# Side-chain replacements in a minibinder against a Halosimplex STAS/SEC14 protein

A surface that mixes hydrophobic side chains, glutamates and exposed backbone poses a chemical problem: a binder must cover the nonpolar groups without depriving the polar ones of partners. The site on this STAS/SEC14 domain-containing protein from Halosimplex was such a surface. All structures and binding outcomes below were computed, and none was tested experimentally.

Target sequence: MPRQVAADTEKYTIEIDEDIDAIVHTWDEFAAGQEFRDGCNELLDVVRRNDKSKMIIDTSGIQAHDEADKEWLQEEWIPKEIEAGIEHSVTVTSDSVISEMEMEEFVDQTQDLPFTYVMAGDMGEAREWIDEQ

Starting binder, 81 residues: QNSSSKRKKVLIAHEAKEEGGKRVYVPKVFTIDFGSKDAAVELHKALFQINSTLQDLDPNDEDDRKVREEILENLRKFMKQ

Here is the predicted structure of the unmutated complex.
Amino acid sequence: MPRQVAADTEKYTIEIDEDIDAIVHTWDEFAAGQEFRDGCNELLDVVRRNDKSKMIIDTSGIQAHDEADKEWLQEEWIPKEIEAGIEHSVTVTSDSVISEMEMEEFVDQTQDLPFTYVMAGDMGEAREWIDEQ
Amino acid sequence: QNSSSKRKKVLIAHEAKEEGGKRVYVPKVFTIDFGSKDAAVELHKALFQINSTLQDLDPNDEDDRKVREEILENLRKFMKQ
């Protein structure tokens, strides 16, 4: 089974994708506050339970997160992402900025680190990069 | 003995602030110490901030387009350090 649904709520879907050996989290609707943070923490639980080291987070269908939630992500969630064993993470956005910057060139700056994070302009680009890791 | 003593690289992101009821974007400096065990986390925070701000920017707003160009230039500078 190449894809399994680990969570499916009104606001997000979390899938285990064995074809690319990654967890894929898609935000279907905007969330904020506790609902947002619970969704982010559930993603980490799925990562831990499935022992995956690669992750795609698709935010292309929603607006930017609230400022307080962005701060929470940086201070609380991001450190836990690395502790959970993620080595490669891609965020999919609706902006084409990643096409103006070569992902591989940026990754070269981080080769000695235990974790890489990149941005992709669509899910296809994200899947291609993750599959190569 | 070190061939390169520079382990720190600077990545400039932008964060949203409210100024008189208007959202503005101001520089936020991340100094990434590649000799530190925290380098991966700090770089991830900086890249997250950059991505998040790019999602906020209005492509039809001239000031926001300038912020976008600053972000791109700072990323290029980071890669050349």

The binder's first helix lay against target residues including Lys70, Ile78, Phe106 and Tyr117, while its second reached Val97, Met101 and Phe106. Each step introduced replacements into the parent, the best design so far, and was judged against it.

## 1. Positions 47 and 56

L47K and D56E, both in the first helix, were predicted to strengthen binding. The lysine kept the leucine's contacts with target Phe106 and Tyr117 and added a hydrogen bond to the Tyr117 backbone. The glutamate retained a salt bridge to target Lys70 and reached Ala64, although it remained near the like-charged Glu67. Either gain could have contributed, and both replacements were carried forward.

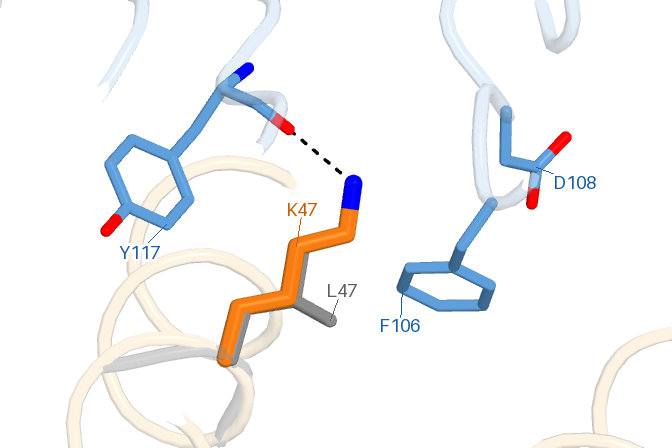
L47K beside target Phe106, Asp108 and Tyr117, with the old side chain gray, the new one orange and target residues blue. The close-ups each come from a single predicted structure, whose polar contacts are dashed; the text follows the consensus of the predictions, so the two can differ.

## 2. Positions 40 and 76

With A40F and R76H, predicted binding was weaker. The phenylalanine, in the first helix, kept contact with target Phe115 but exchanged Leu113 for Ile82 and Pro114. The histidine, in the second helix, only grazed target Glu105. These contacts did not explain the decline, and the parent was retained.

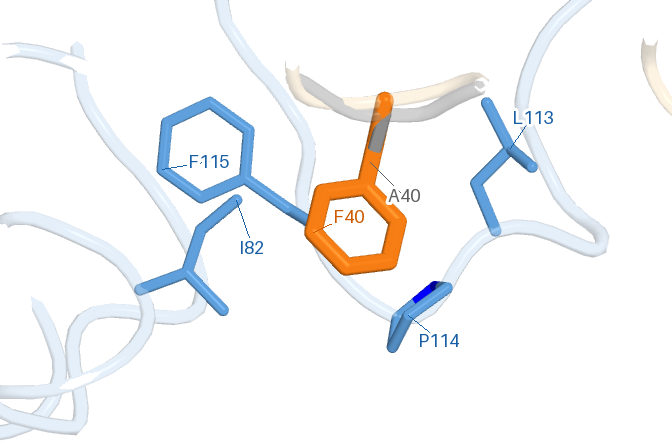
A40F with target Ile82, Leu113, Pro114 and Phe115.

## 3. Positions 72 and 75

The design carrying L72K and L75Q was expected to be a stronger binder. Neither second-helix leucine had held a steady target contact in the parent. The lysine formed a salt bridge with target Glu100, while the glutamine hydrogen-bonded to the backbone of Glu100, Glu102 and Met103. An amide can satisfy exposed peptide groups as leucine cannot, which may have helped. This design became the parent.

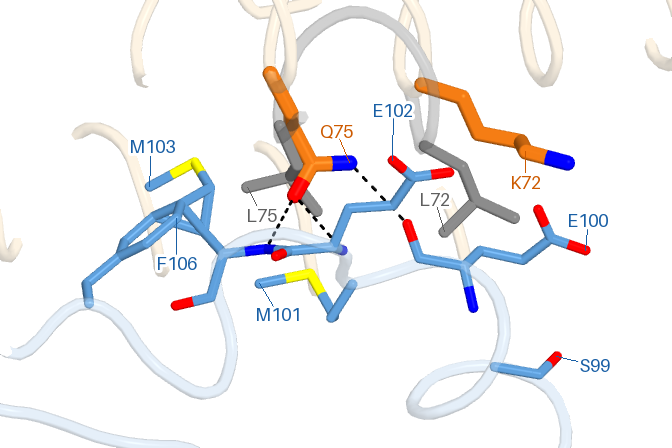
L75Q and L72K beside target residues Ser99 to Met103 and Phe106.

## 4. Positions 52 and 78

S52E and F78Y left predicted binding essentially unchanged. In the first helix, the glutamate gave up the serine's hydrogen bond to target Lys70 but bonded to both the backbone and side chain of His65. In the second, the tyrosine kept target Phe106 and lost Met103. A gain and a loss may have cancelled; neither replacement was kept.

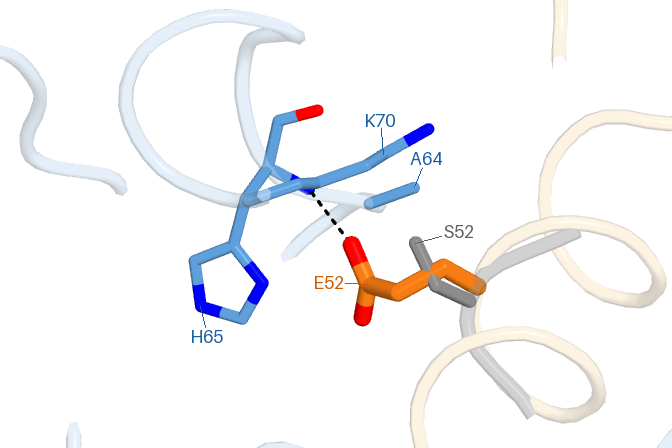
S52E with target Ala64, His65 and Lys70.

## 5. Positions 47 and 72

K47Y with K72D was predicted to weaken binding. The tyrosine touched a broad hydrophobic set on the target, including Val97, Ile98 and Met119, but forfeited the bond to the Tyr117 backbone. The aspartate lost the salt bridge to target Glu100 and put negative charge near an acidic stretch, a plausible cost. The parent stood.

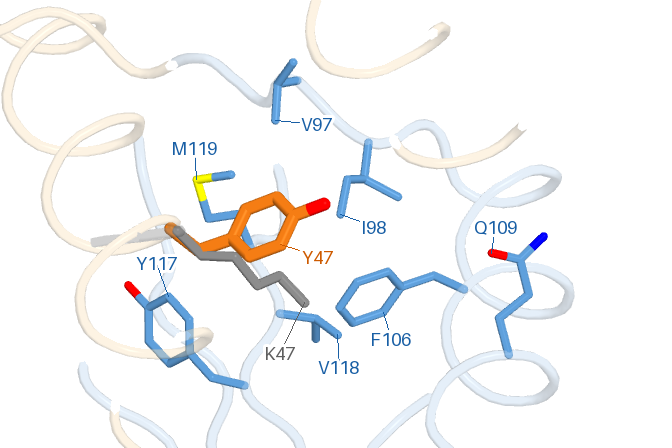
K47Y among target Val97, Ile98, Phe106, Tyr117 and Met119.

## 6. Positions 47, 52 and 72

Predicted binding was stronger after K47L, S52E and K72L. The restored Leu47 lost the backbone bond but nestled among target Met101, Met103, Phe106 and Tyr117. Binder Glu52 again made paired bonds to target His65, and Leu72 rested on target Glu100 without a salt bridge. Hydrophobic burial and the His65 bonds may together have outweighed the lost lysine interactions. All three replacements entered the parent.

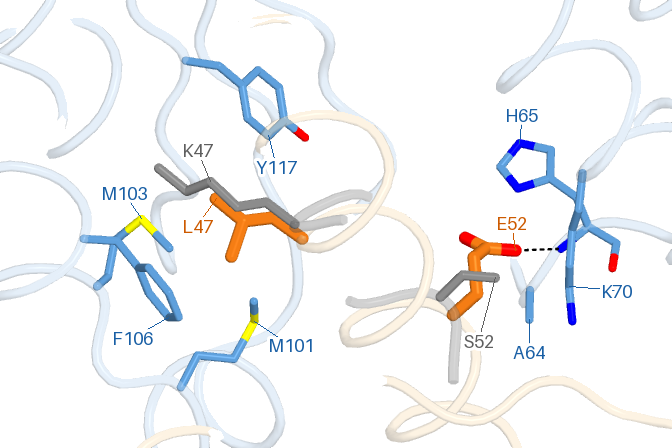
K47L and S52E with target His65, Lys70, Met101, Met103, Phe106 and Tyr117.

## 7. Positions 43 and 52

L43M and E52I gave a design expected to be a much weaker binder. The methionine extended this first-helix position's contacts from target Phe106 to Thr110 and Leu113. The isoleucine still touched target His65 but could not hydrogen-bond to it, probably a significant loss, and binder Leu47 parted from both target methionines. The pair was discarded.

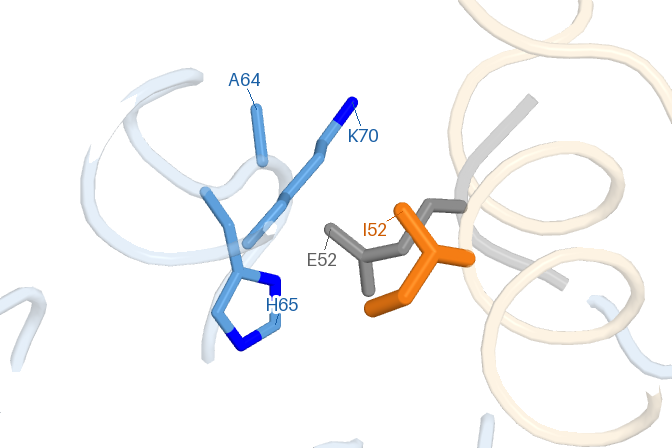
E52I facing target Ala64, His65 and Lys70.

## 8. Positions 54 and 55

L54I and Q55H, neighbours in the first helix, were predicted to weaken binding. The isoleucine kept target Val97 and traded Glu100 for Asp95. The histidine stayed against target Ala64 but lacked the glutamine's bond to its backbone, perhaps because a ring places its polar atoms less flexibly. Neither was adopted.

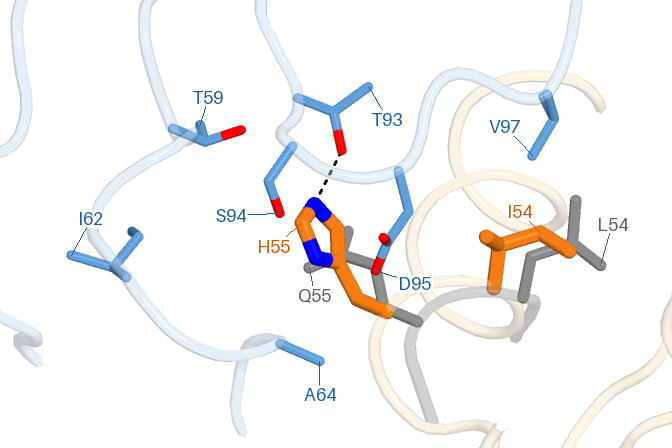
Q55H and L54I near target Ala64, Thr93, Asp95 and Val97.

## 9. Positions 43, 52 and 55

Combining L43R, E52D and Q55E made predicted binding far weaker. New polar contacts appeared with the target: the arginine paired with Glu102, the aspartate with Lys70, and the glutamate with Thr93 and Ser94. However, position 43 left target Phe106, and the bonds to the His65 side chain and Ala64 backbone disappeared. The new contacts apparently did not compensate, and the parent remained.

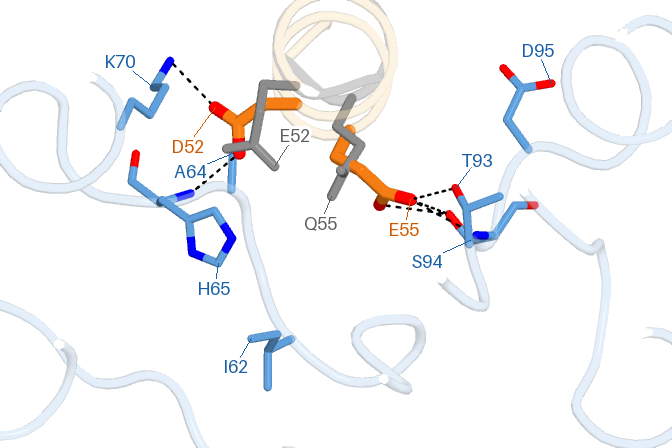
E52D and Q55E with target Ala64, His65, Lys70, Thr93 and Ser94.

## 10. Positions 44 and 49

For H44K with Q49T, both in the first helix, predicted binding was also much weaker. The lysine kept the histidine's contacts with target Ile78, Phe115 and Tyr117, and turned its hydrogen bond with Glu81 into a salt bridge. The threonine still bonded to target Gln74. Local contacts offered little explanation, although binder Leu11, Lys28 and Ala40 lost contacts elsewhere. Both replacements were dropped.

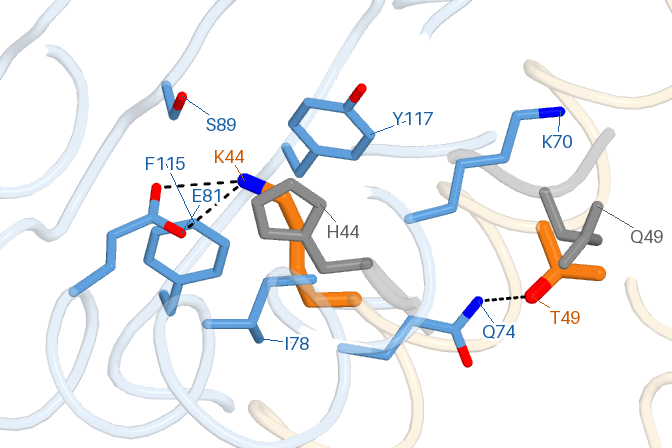
H44K and Q49T with target Gln74, Ile78, Glu81, Phe115 and Tyr117.

## 11. Positions 52 and 78

E52D and F78L were predicted to weaken binding greatly. The aspartate formed a salt bridge with target Lys70 but lost Ala64 and His65 altogether, while the leucine still met target Phe106. As in step 9, the shorter acid did not reproduce the paired His65 bonds, suggesting that reach mattered beyond charge. The parent was kept.

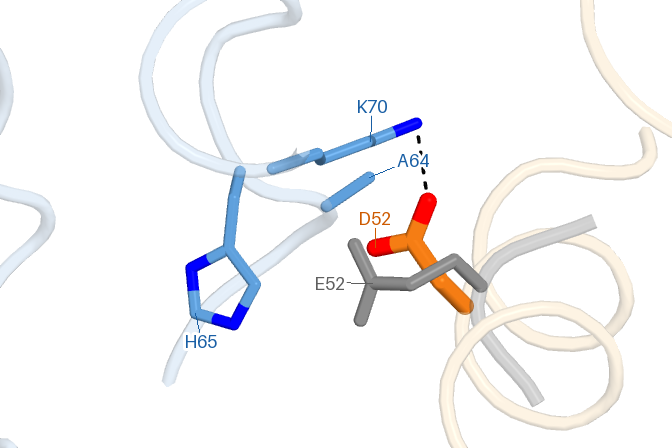
E52D beside target Ala64, His65 and Lys70.

## 12. Positions 34 and 72

The variant with F34Y and L72P was expected to be a far weaker binder. The tyrosine, in a binder loop, kept target Leu113 but lost Gln109. The proline touched target Val97 instead of Glu100 and, lacking a backbone NH, may have distorted the second helix. The variant was set aside.

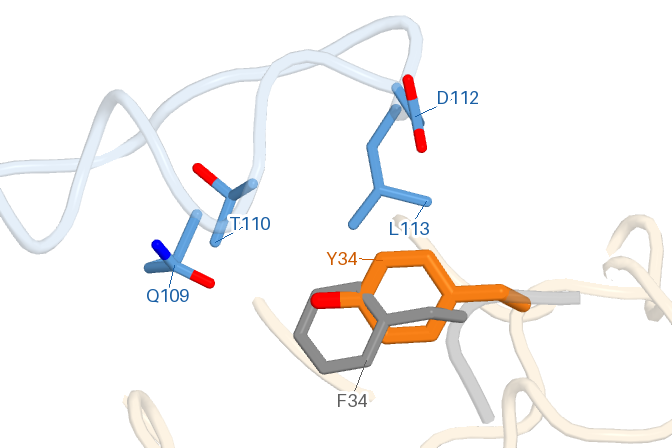
F34Y near target Gln109, Thr110, Asp112 and Leu113.

## 13. Positions 52 and 75

Reverting two positions through E52S and Q75L left predicted binding much weaker. The serine returned to target Lys70 and abandoned His65. The leucine touched target Ile98 in place of the glutamine's backbone bonds to Glu100 and Glu102. Each helix thus lost a polar anchor, a likely cause of the decline, and the parent was unchanged.

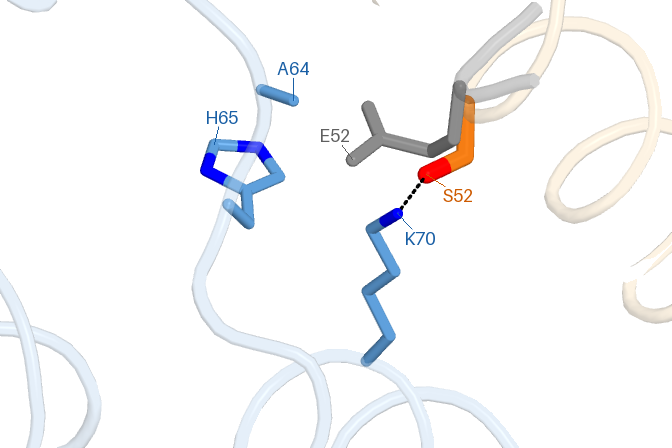
E52S with target Ala64, His65 and Lys70.

## 14. Positions 23, 47 and 54

R23M, L47Q and L54E together were predicted to weaken binding sharply. The methionine, on the binder's second strand, lost the arginine's salt bridge to target Glu67. The glutamine bonded to the target's Tyr117 backbone but left Met101 and Met103, and the glutamate only brushed Val97 and its neighbours. Lost charge pairing and poorer hydrophobic cover were both plausible causes. None was carried forward.

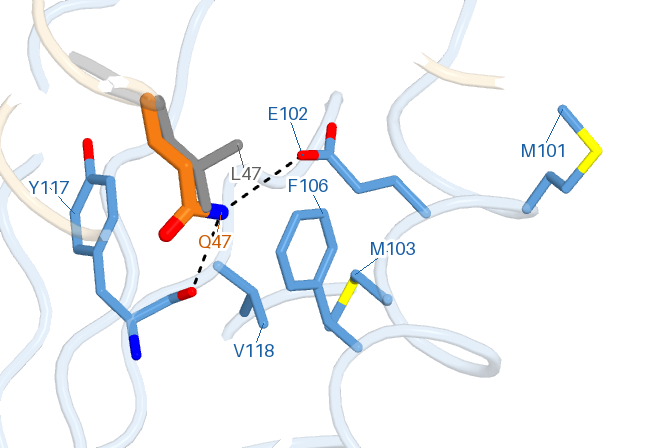
L47Q among target Met101, Met103, Phe106 and Tyr117.

## 15. Positions 52 and 68

After E52M and R68F, predicted binding was far weaker. The methionine touched target His65 without hydrogen-bonding to it, and the phenylalanine removed the second helix's salt bridge to target Glu100. The binder also shifted on the target, possibly because both polar attachments were gone. The parent was retained.

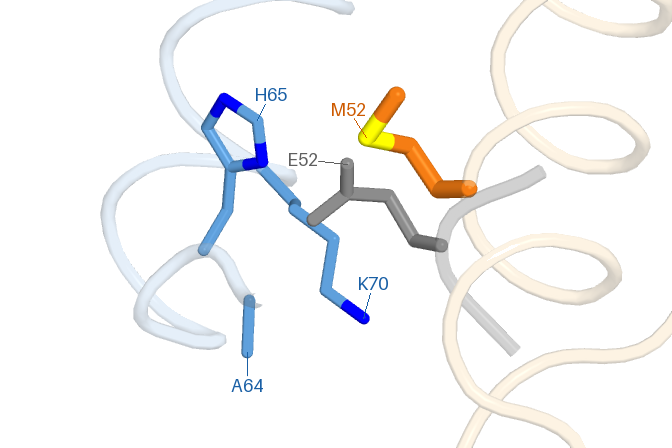
E52M facing target Ala64, His65 and Lys70.

## 16. Positions 23 and 47

R23W with L47K produced a design expected to be a weaker binder. The tryptophan lay against target Glu67 without a salt bridge. The lysine regained the Tyr117 backbone bond but lost target Met101, Met103 and Phe106. L47K had accompanied an improvement in step 1, so its effect may have depended on context or been masked by the other replacement. The pair was not kept.

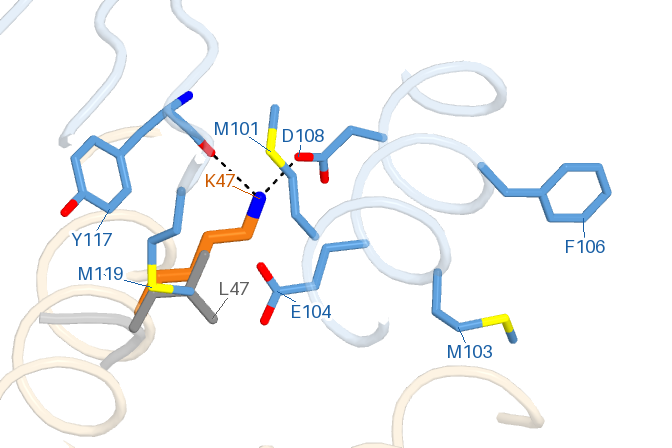
L47K with target Met101, Met103, Phe106 and Tyr117.

## 17. Positions 45 and 55

K45R and Q55A were predicted to weaken binding substantially. The arginine preserved this first-helix position's hydrogen bonds with target Gln74 but lost contact with Pro79. The alanine could not bond to the target's Ala64 backbone, a loss shared with the other position 55 variants and possibly part of the cost. The parent stood.

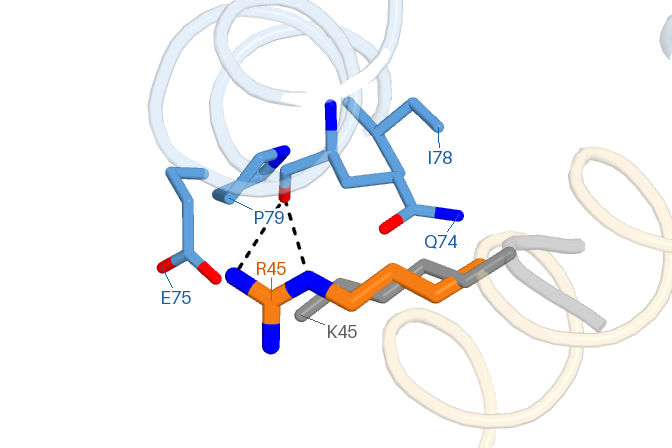
K45R beside target Gln74, Glu75, Ile78 and Pro79.

## The resulting design and the needs of the target

The best design came from step 6. It differed from the start only by S52E, D56E and L75Q, yet its predicted binding was far stronger and its interface was modelled with confidence.

Final binder: QNSSSKRKKVLIAHEAKEEGGKRVYVPKVFTIDFGSKDAAVELHKALFQINETLQELDPNDEDDRKVREEILENQRKFMKQ

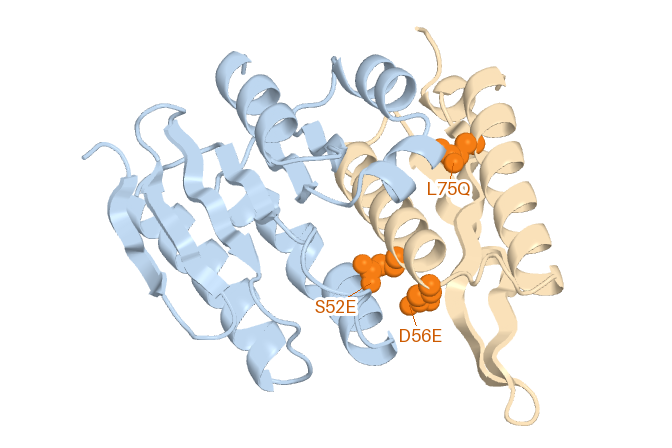
The final complex, with the target pale blue, the binder pale orange and side chains differing from the start as orange spheres.

Because replacements were always made in combination, preferences at single positions remained inferences. The predictions favored a largely hydrophobic centre on the first helix: Leu47 among target Met101, Met103, Phe106 and Tyr117, Phe48 against target Leu73 and Ile78, and Leu54 on target Val97. Binder Leu43 and Phe78 also covered target Phe106, while binder His44 combined ring packing with a bond to target Glu81.

Around this centre, they favored polar side chains able to reach specific target groups: Glu52 to His65, Gln55 to the Ala64 backbone, and Gln75 to the backbone of Glu100 and Glu102. Binder Arg23, Glu56 and Arg68 supplied complementary charges for target Glu67, Lys70 and Glu100, respectively.

The predictions disfavored designs with a shorter or nonpolar residue at position 52, no glutamine at 55, aspartate or proline at 72, or added bulk at 40. Extra salt bridges did not ensure stronger predicted binding, particularly where they displaced hydrophobic packing or existing hydrogen bonds.